The target is a homing endonuclease LAGLIDADG domain-containing protein, or possibly one domain of it.

Target sequence: MNSILNPYYVVGFVDGEGCFSITVNRHHGRLLEVRLLFAIELEESDEEILERIRTTLSCGNIYRLIYKSHPKWQPHCKLKVSNIRDISEKVIPFFTKYPLQAKKKLQFEKFCRVARLIKEKRHLGNDNIKEILRIRSEV

Starting nanobody, numbered sequentially along the chain: EVKLVESGGGLVQPGGSLRLSCAASGSISNFLIMGWYRQTPGKQRDLVADILNSGTTYYGDSVKGRFTISRDNTKNTVYLQMNSLKPEDTAVYYCYGMTPYLNTYWGQGTQVTVSS

The two are predicted to dock like this:
């Protein structure tokens, strides 16, 4: 049974519901880590489409989320890709071949620039922290 | 094998201009990002500018407003127009290109010297 989606369907879905995020954690002004995250979060009833997106991307894990601070909310599910190997081998190549068309385009471009800095500087401390913060803060 | 070749470096007086070019040859036809770093002796490479295949540009603070990056995607070539050059711009300028798979390629470098 083929659960693969049309690639442009995935692009449209991600333009609407996806997220390319950059997290910078610091301790006493020193860089502790920079993490990239590609994610889609939906209500749990929509898990099937996330499974098909995961299959189409050939990467990621799906997690169930319960928001204790908002007990009236339905459970959610979240597709996440956070390791640099899957980001570099699957996520970035996919959205380079099938470009985002709307508001996530800029988010994706920032994500790509930071991914380069992380891969080039894996073993360095704060050398590029100023540049990563600048990239993340651009509107 | 991918090869990046810089050209256009040289000696120029303060206030002058230079245009650097960098062409990619070999088996890679598409870079996601192309750009320039520069290095003075004893220091790390500093980002000068880069440009995505979409045309989005980024500049280091010390060159913003004076330098302009552009690219020709059909030729896999990136250009750096350097205006209002200062002695502080003296460095070896390195071209780079990064694929969508985050593989980065570097040129050999070209010397830019700004001196009277």
């Amino acid at each position: 049974m083929n659960s693969i989606l049309n690639p442009y369907y995935v692009v449209g879905f991600v333009d609407g519901e996806g997220c390319f995020s950059i997290t910078v954690n610091r301790h006493h002004g020193r860089l502790l880590e920079v993490r990239l995250l590609f994610a889609i979060e939906l209500e749990e009833s929509d898990e099937e489409i996330l499974e098909r997106i995961r299959t189409t991307l050939s990467c990621g894990n799906i997690y169930r989320l319960i928001y204790k601070s908002h007990p009236k909310w339905q459970p959610h599910c979240k597709l996440k890709v956070s390791n640099i190997r899957d980001i570099s081998e699957k996520v970035i190549p996919f959205f380079t071949k099938y470009p985002l068309q709307a508001k996530k385009k800029l988010q994706f471009e920032k994500f790509c620039r930071v991914a380069r800095l992380i891969k080039e500087k894996r073993h360095l401390g704060n050398d590029n922290i100023k540049e990563i913060l600048r990239i993340r803060s651009e509107v | 094998e991918v090869k990046l070749v810089e050209s256009g470096g040289g000696l120029v007086q303060p206030g002058g201009s230079l245009r650097l070019s960098c062409a990619a040859s070999g088996s890679i036809s598409n870079f996601l990002i192309m750009g320039w770093y520069r290095q003075t002796p004893g220091k790390q490479r500093d980002l000068v500018a880069d440009i995505l295949n979409s045309g989005t540009t980024y500049y280091g603070d010390s060159v913003k407003g004076r330098f302009t990056i552009s690219r020709d995607n059909t030729k896999n070539t990136v250009y750096l127009q350097m205006n209002s050059l200062k002695p502080e711009d003296t460095a070896v300028y390195y071209c780079y290109g990064m694929t969508p798979y985050l593989n980065t390629y570097w040129g050999q470098g070209t010397q830019v010297t700004v001196s009277s």

All structures here are computed, so every effect on binding is a prediction and not a measurement.

The first mutant is T56V. Thr56, in the binder's CDR2, lies against the target's Glu109 and hydrogen-bonds to it. If the binder takes on T56V, its engagement with the target will likely be severely impaired. The mutant cannot be placed reliably on the target. Valine has nearly the shape of threonine but no hydroxyl, which suggests that the hydrogen bond to the carboxylate is what matters here.

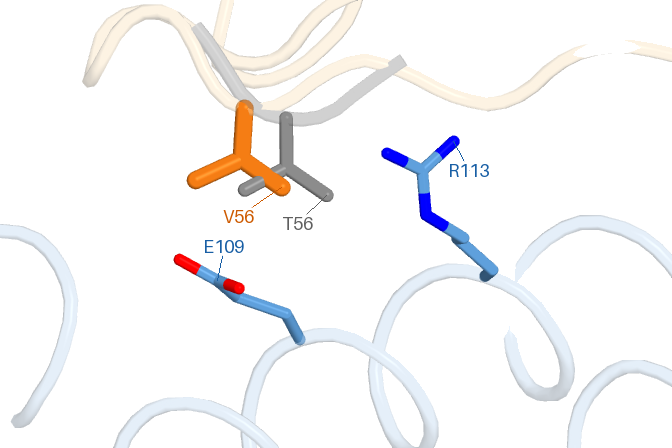
T56V beside the target's Glu109 and Arg113, with the old side chain in gray, the new one in orange and target residues in blue. These views use one predicted model apiece and draw its polar contacts as dashes; only those that persist from model to model count as bonds in the text.

P100I/N103W changes two residues of CDR3. Pro100 rests on the target's Thr96, while Asn103 only grazes the target's Lys119. Predicted consequence of the pair: greatly weakened binding. No dependable bound arrangement emerges. Losing the proline could loosen the loop, and tryptophan adds considerable bulk, but this mutant alone cannot separate the two effects.

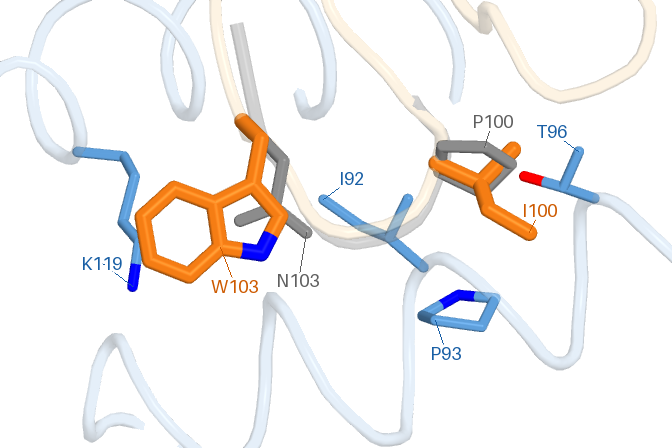
P100I/N103W with the target's Ile92, Pro93, Thr96 and Lys119.

N103Y replaces only the asparagine that brushes the target's Lys119. In silico, it should not appreciably alter affinity for the target, and the starting design remains the incumbent. Tyr103 makes no lasting contact. The position seems peripheral enough to accommodate an aromatic ring without profiting from it.

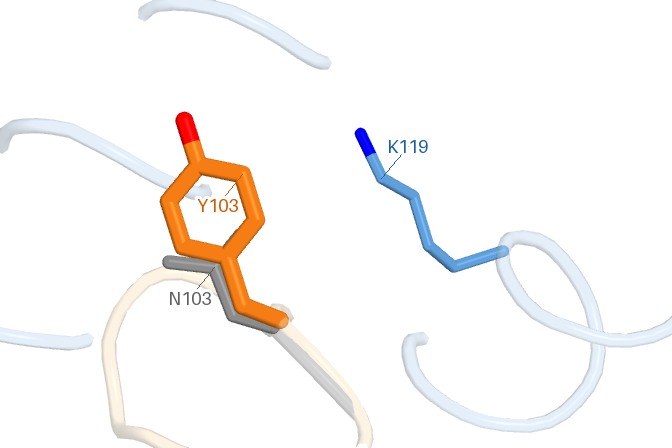
N103Y near the target's Lys119.

P100I is now tested alone, removing the proline that meets the target's Thr96. With this replacement, engagement with the target will likely be badly impaired. Again the complex has no trustworthy model, so P100I is enough to account for the earlier double mutant's result. Isoleucine lacks proline's backbone constraint and branches right beside the main chain, a combination that may suit this part of CDR3 poorly.

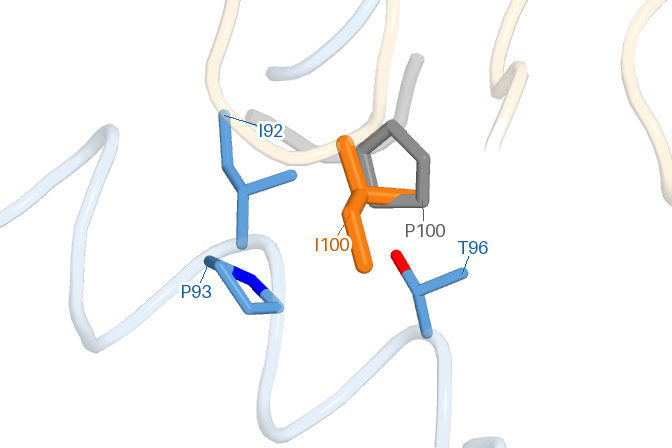
P100I with the target's Ile92, Pro93 and Thr96.

Y59E puts an acid into CDR2, where Tyr59 has only glancing contact with the target's Arg134. Expected consequence: essentially preserved binding, so the incumbent stays. Glu59 finds no steady partner, Arg134 included. The binder's Tyr58 loses contact with the target's Arg113 and Glu138, and its Leu102 with the target's Ile92, at no evident cost. A complementary charge apparently adds little unless it is positioned to pair.

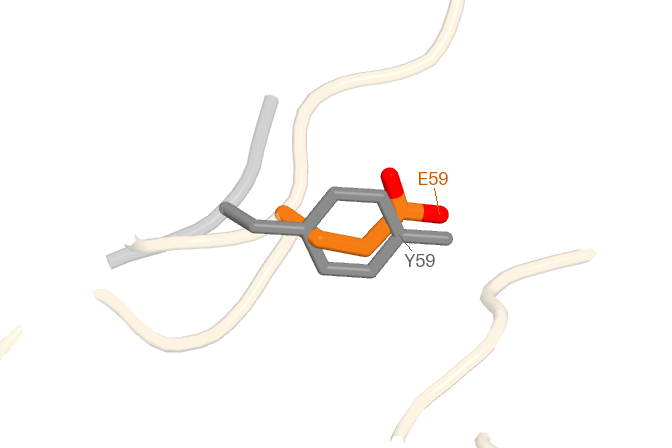
Y59E, with no target residue close enough to be drawn.

Y101L exchanges a CDR3 aromatic for an aliphatic side chain. Tyr101 lies across the target's helical residues Glu89 and Pro93. In silico, Y101L should lower affinity sharply. The mutant settles into no convincing position on the target. Aromatic rings stack well on proline, and the shorter, branched leucine probably cannot cover the same surface.

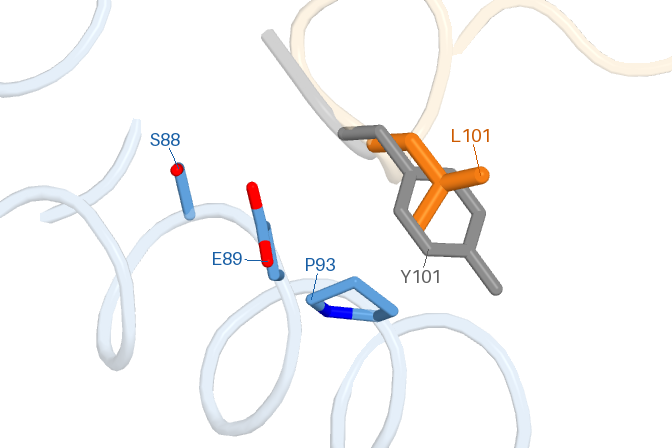
Y101L with the target's Ser88, Glu89 and Pro93.

M98I alters the CDR3 methionine that leans on the target's Arg116. If the binder takes on M98I, its engagement will likely be impaired, though less drastically than by Y101L. Ile98 still touches Arg116, but the binder's Tyr96 loses that arginine and its Ile33 loses the target's Arg113. A flexible, unbranched methionine may fit among these long side chains in a way that the stiffer isoleucine cannot.

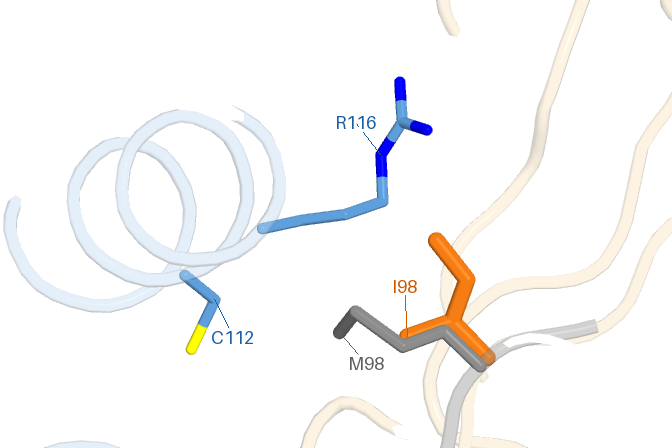
M98I with the target's Cys112 and Arg116.

S54D replaces the CDR2 serine that hydrogen-bonds to the target's Glu109. Predicted consequence: much weaker binding, which leaves the starting design as the incumbent. No reliable complex is obtained. Aspartate trades a hydrogen-bond donor for a negative charge beside the glutamate. That plausibly costs too much in this background, although the cause is uncertain without a dependable structure.

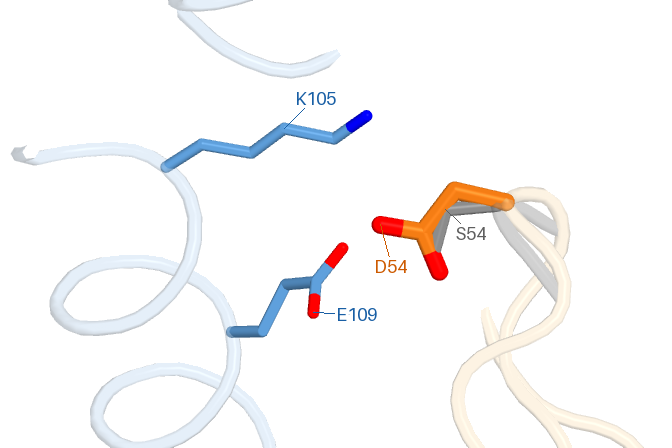
S54D, laid onto the earlier design's pose, with the target's Lys105 and Glu109.

L52V shortens the CDR2 leucine that sits against the target's Glu109. In silico, it should raise affinity for the target, and this mutant becomes the incumbent. Val52 keeps the same partner, so the contacts do not explain the gain. One possibility is that a smaller side chain lets the loop settle more comfortably around the glutamate.

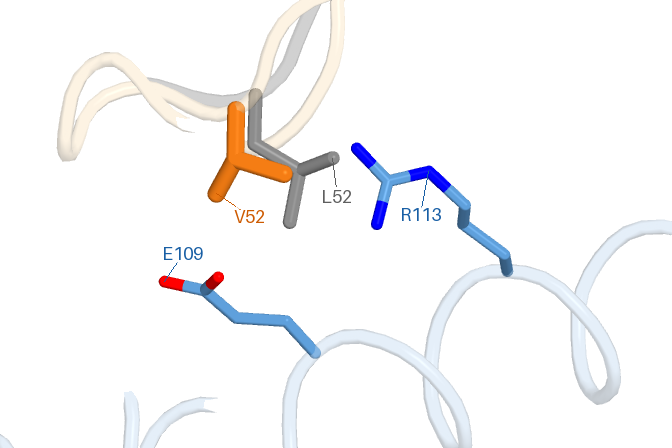
L52V with the target's Glu109 and Arg113.

N53I/Y58F is built on L52V and changes two more CDR2 residues. Asn53 has no consistent contact with the target. In the incumbent, Tyr58 hydrogen-bonds to the target's Arg134 and lies against it, Ile135 and Glu138. If the binder takes on both replacements, its engagement will likely be enhanced, and both are carried forward. Ile53 also stays clear of the target, while Phe58 moves to the target's Leu106 and Arg113. The binder's Leu32 gains contact with the target's Thr96, and its Tyr37 with the target's Glu131. Losing the hydroxyl may free the ring for a more hydrophobic site, but neither replacement is tested alone, so the credit belongs to the pair.

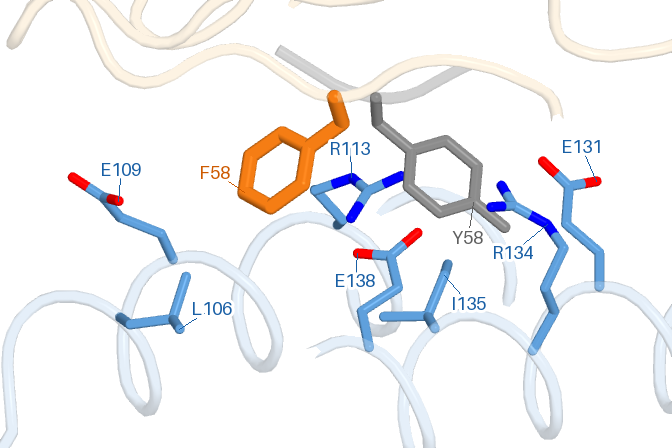
Y58F with the target's Leu106, Glu109, Arg113, Glu131, Arg134, Ile135 and Glu138.

V52Y/F58E enlarges the valine next to the target's Glu109 and puts an acid in place of the ring touching the target's Leu106 and Arg113. Expected consequence: strongly weakened binding, and the incumbent is kept. The binder shifts on the target, with Tyr52 now against Arg113. Glu58 forms salt bridges with Arg113 and Arg116 but comes close to the target's like-charged Glu131, and the binder's Asp50 also pairs with Arg116. In CDR1, Leu32 loses the target's Thr96, and Ile33 loses Cys112 and Arg113. Bulk at 52, repulsion at 58 or both may be responsible, and the new salt bridges evidently do not compensate.

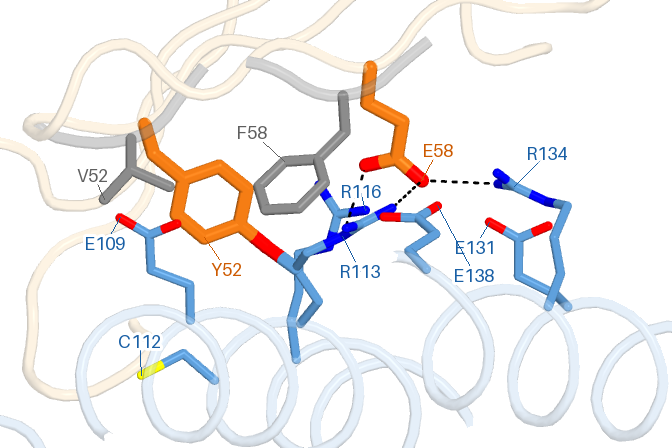
V52Y/F58E with the target's Glu109, Cys112, Arg113, Arg116, Glu131, Arg134 and Glu138.

L102V trims the CDR3 leucine that nestles among the target's Ser88, Ile92, Ala115 and Lys119. In silico, it should raise affinity, and it joins L52V/N53I/Y58F in the new incumbent. Val102 keeps those partners, adds the target's Arg116 and makes a backbone hydrogen bond to Lys119. Elsewhere the binder's Asp61 forms a salt bridge with the target's Arg134, Met98 reaches Cys112 and Phe58 reaches Glu138, although Thr104 gives up its hydrogen bond to Glu120. The shorter side chain probably lets the loop sit closer to the helices while still filling the site.

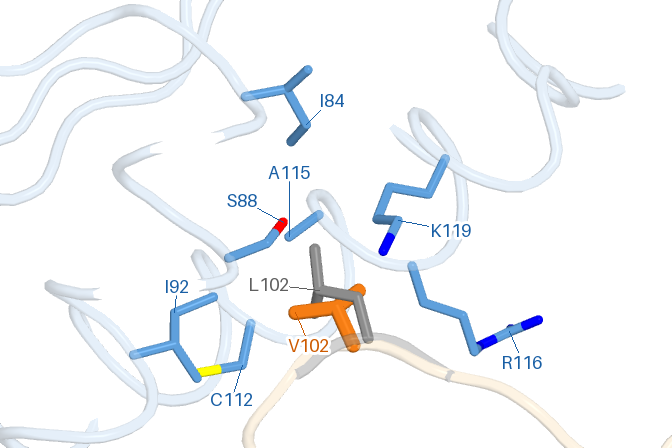
L102V with the target's Ile84, Ser88, Ile92, Cys112, Ala115, Arg116 and Lys119.

F58D places a short acid where the phenyl ring touches the target's Leu106, Arg113 and Glu138. If the binder takes on F58D, its engagement will likely be preserved, and the incumbent stays. Asp58 forms salt bridges with the target's Arg113 and Arg134. However, the binder's Asp61 loses its own bridge to Arg134, and its Tyr37 loses the target's Glu131. The gains and losses appear to cancel, and a negative charge at 58 is not in itself harmful.

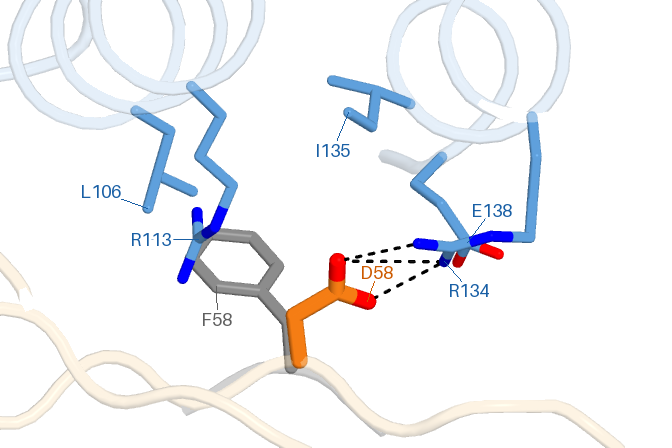
F58D with the target's Leu106, Arg113, Arg134, Ile135 and Glu138.

S54D returns, now on an incumbent carrying L52V/N53I/Y58F/L102V, where Ser54 still hydrogen-bonds to the target's Glu109. Predicted consequence: roughly preserved binding, so the serine is retained. Asp54 sits near the like-charged Glu109 but forms a salt bridge with the target's Lys105. The binder's Phe58 leaves Leu106 and picks up Arg134 and Ile135, its Asp61 adds close contact with Arg134, and its Met98 loses Cys112. The lysine may offset the repulsion, and the improved interface may absorb a disturbance that the starting design could not. The cost of a replacement can depend heavily on its background.

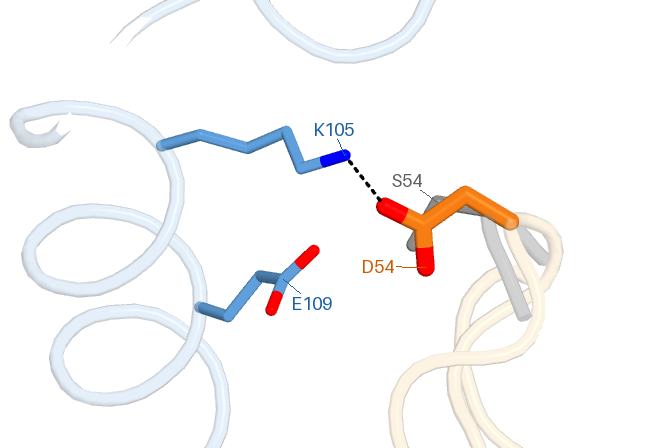
S54D with the target's Lys105 and Glu109.

F58M/P100R changes both the ring against the target's Leu106, Arg113 and Glu138 and the proline against the target's Thr96. In silico, the pair should leave affinity about the same, and it is not adopted. Met58 keeps Arg113 and Glu138 and trades Leu106 for Ile135. Arg100 touches both Pro93 and Thr96, and the binder's Tyr37 gains a hydrogen bond to the target's Arg122. Proline is therefore not indispensable here. Arginine's unbranched stem may fit where isoleucine did not, though the different background and the accompanying replacement cloud the comparison.

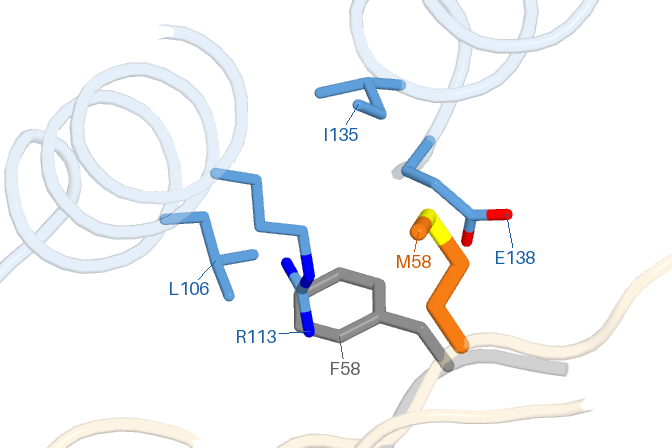
F58M with the target's Leu106, Arg113, Ile135 and Glu138.

The best design overall is L52V/N53I/Y58F/L102V. It has a confidently modeled interface and is predicted to bind far better than the starting nanobody.

Final sequence: EVKLVESGGGLVQPGGSLRLSCAASGSISNFLIMGWYRQTPGKQRDLVADIVISGTTFYGDSVKGRFTISRDNTKNTVYLQMNSLKPEDTAVYYCYGMTPYVNTYWGQGTQVTVSS

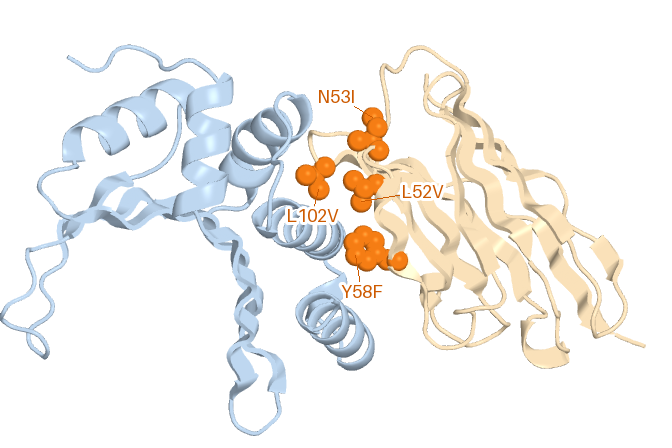
The final complex, with the target in pale blue, the binder in pale orange and the side chains that differ from the start as orange spheres.

The predictions favor a binder that fits closely against this target's largely helical face. Around the target's Glu109, they favor hydroxyl donors at binder positions 54 and 56 and a compact valine at 52. The target's Cys112, Arg113 and Arg116 form the center of the site, covered by the binder's Leu32, Ile33, Tyr37, Tyr96 and flexible Met98. The binder's Asp50 and Asp61 pair with the target's Arg113 and Arg134, although neither acid is tested by replacement. In CDR3, the models prefer an aromatic ring at 101 over the target's Pro93, and valine at 102 between its Ile92, Ala115 and Lys119. Proline suits 100, with arginine tolerated in one double mutant.

Binder position 58 is permissive, with phenylalanine, adopted alongside Ile53, about matched by aspartate or by methionine in that same double mutant. The replacements tried at 59 and 103 bring no predicted gain alone. The predictions argue against removing the hydroxyl at 56 or the ring at 101, placing isoleucine at 98 or 100, and combining tyrosine at 52 with glutamate at 58. Aspartate at 54 is neutral at best. Added salt bridges bring no predicted improvement in these mutants, whereas slightly smaller side chains at 52 and 102 each do.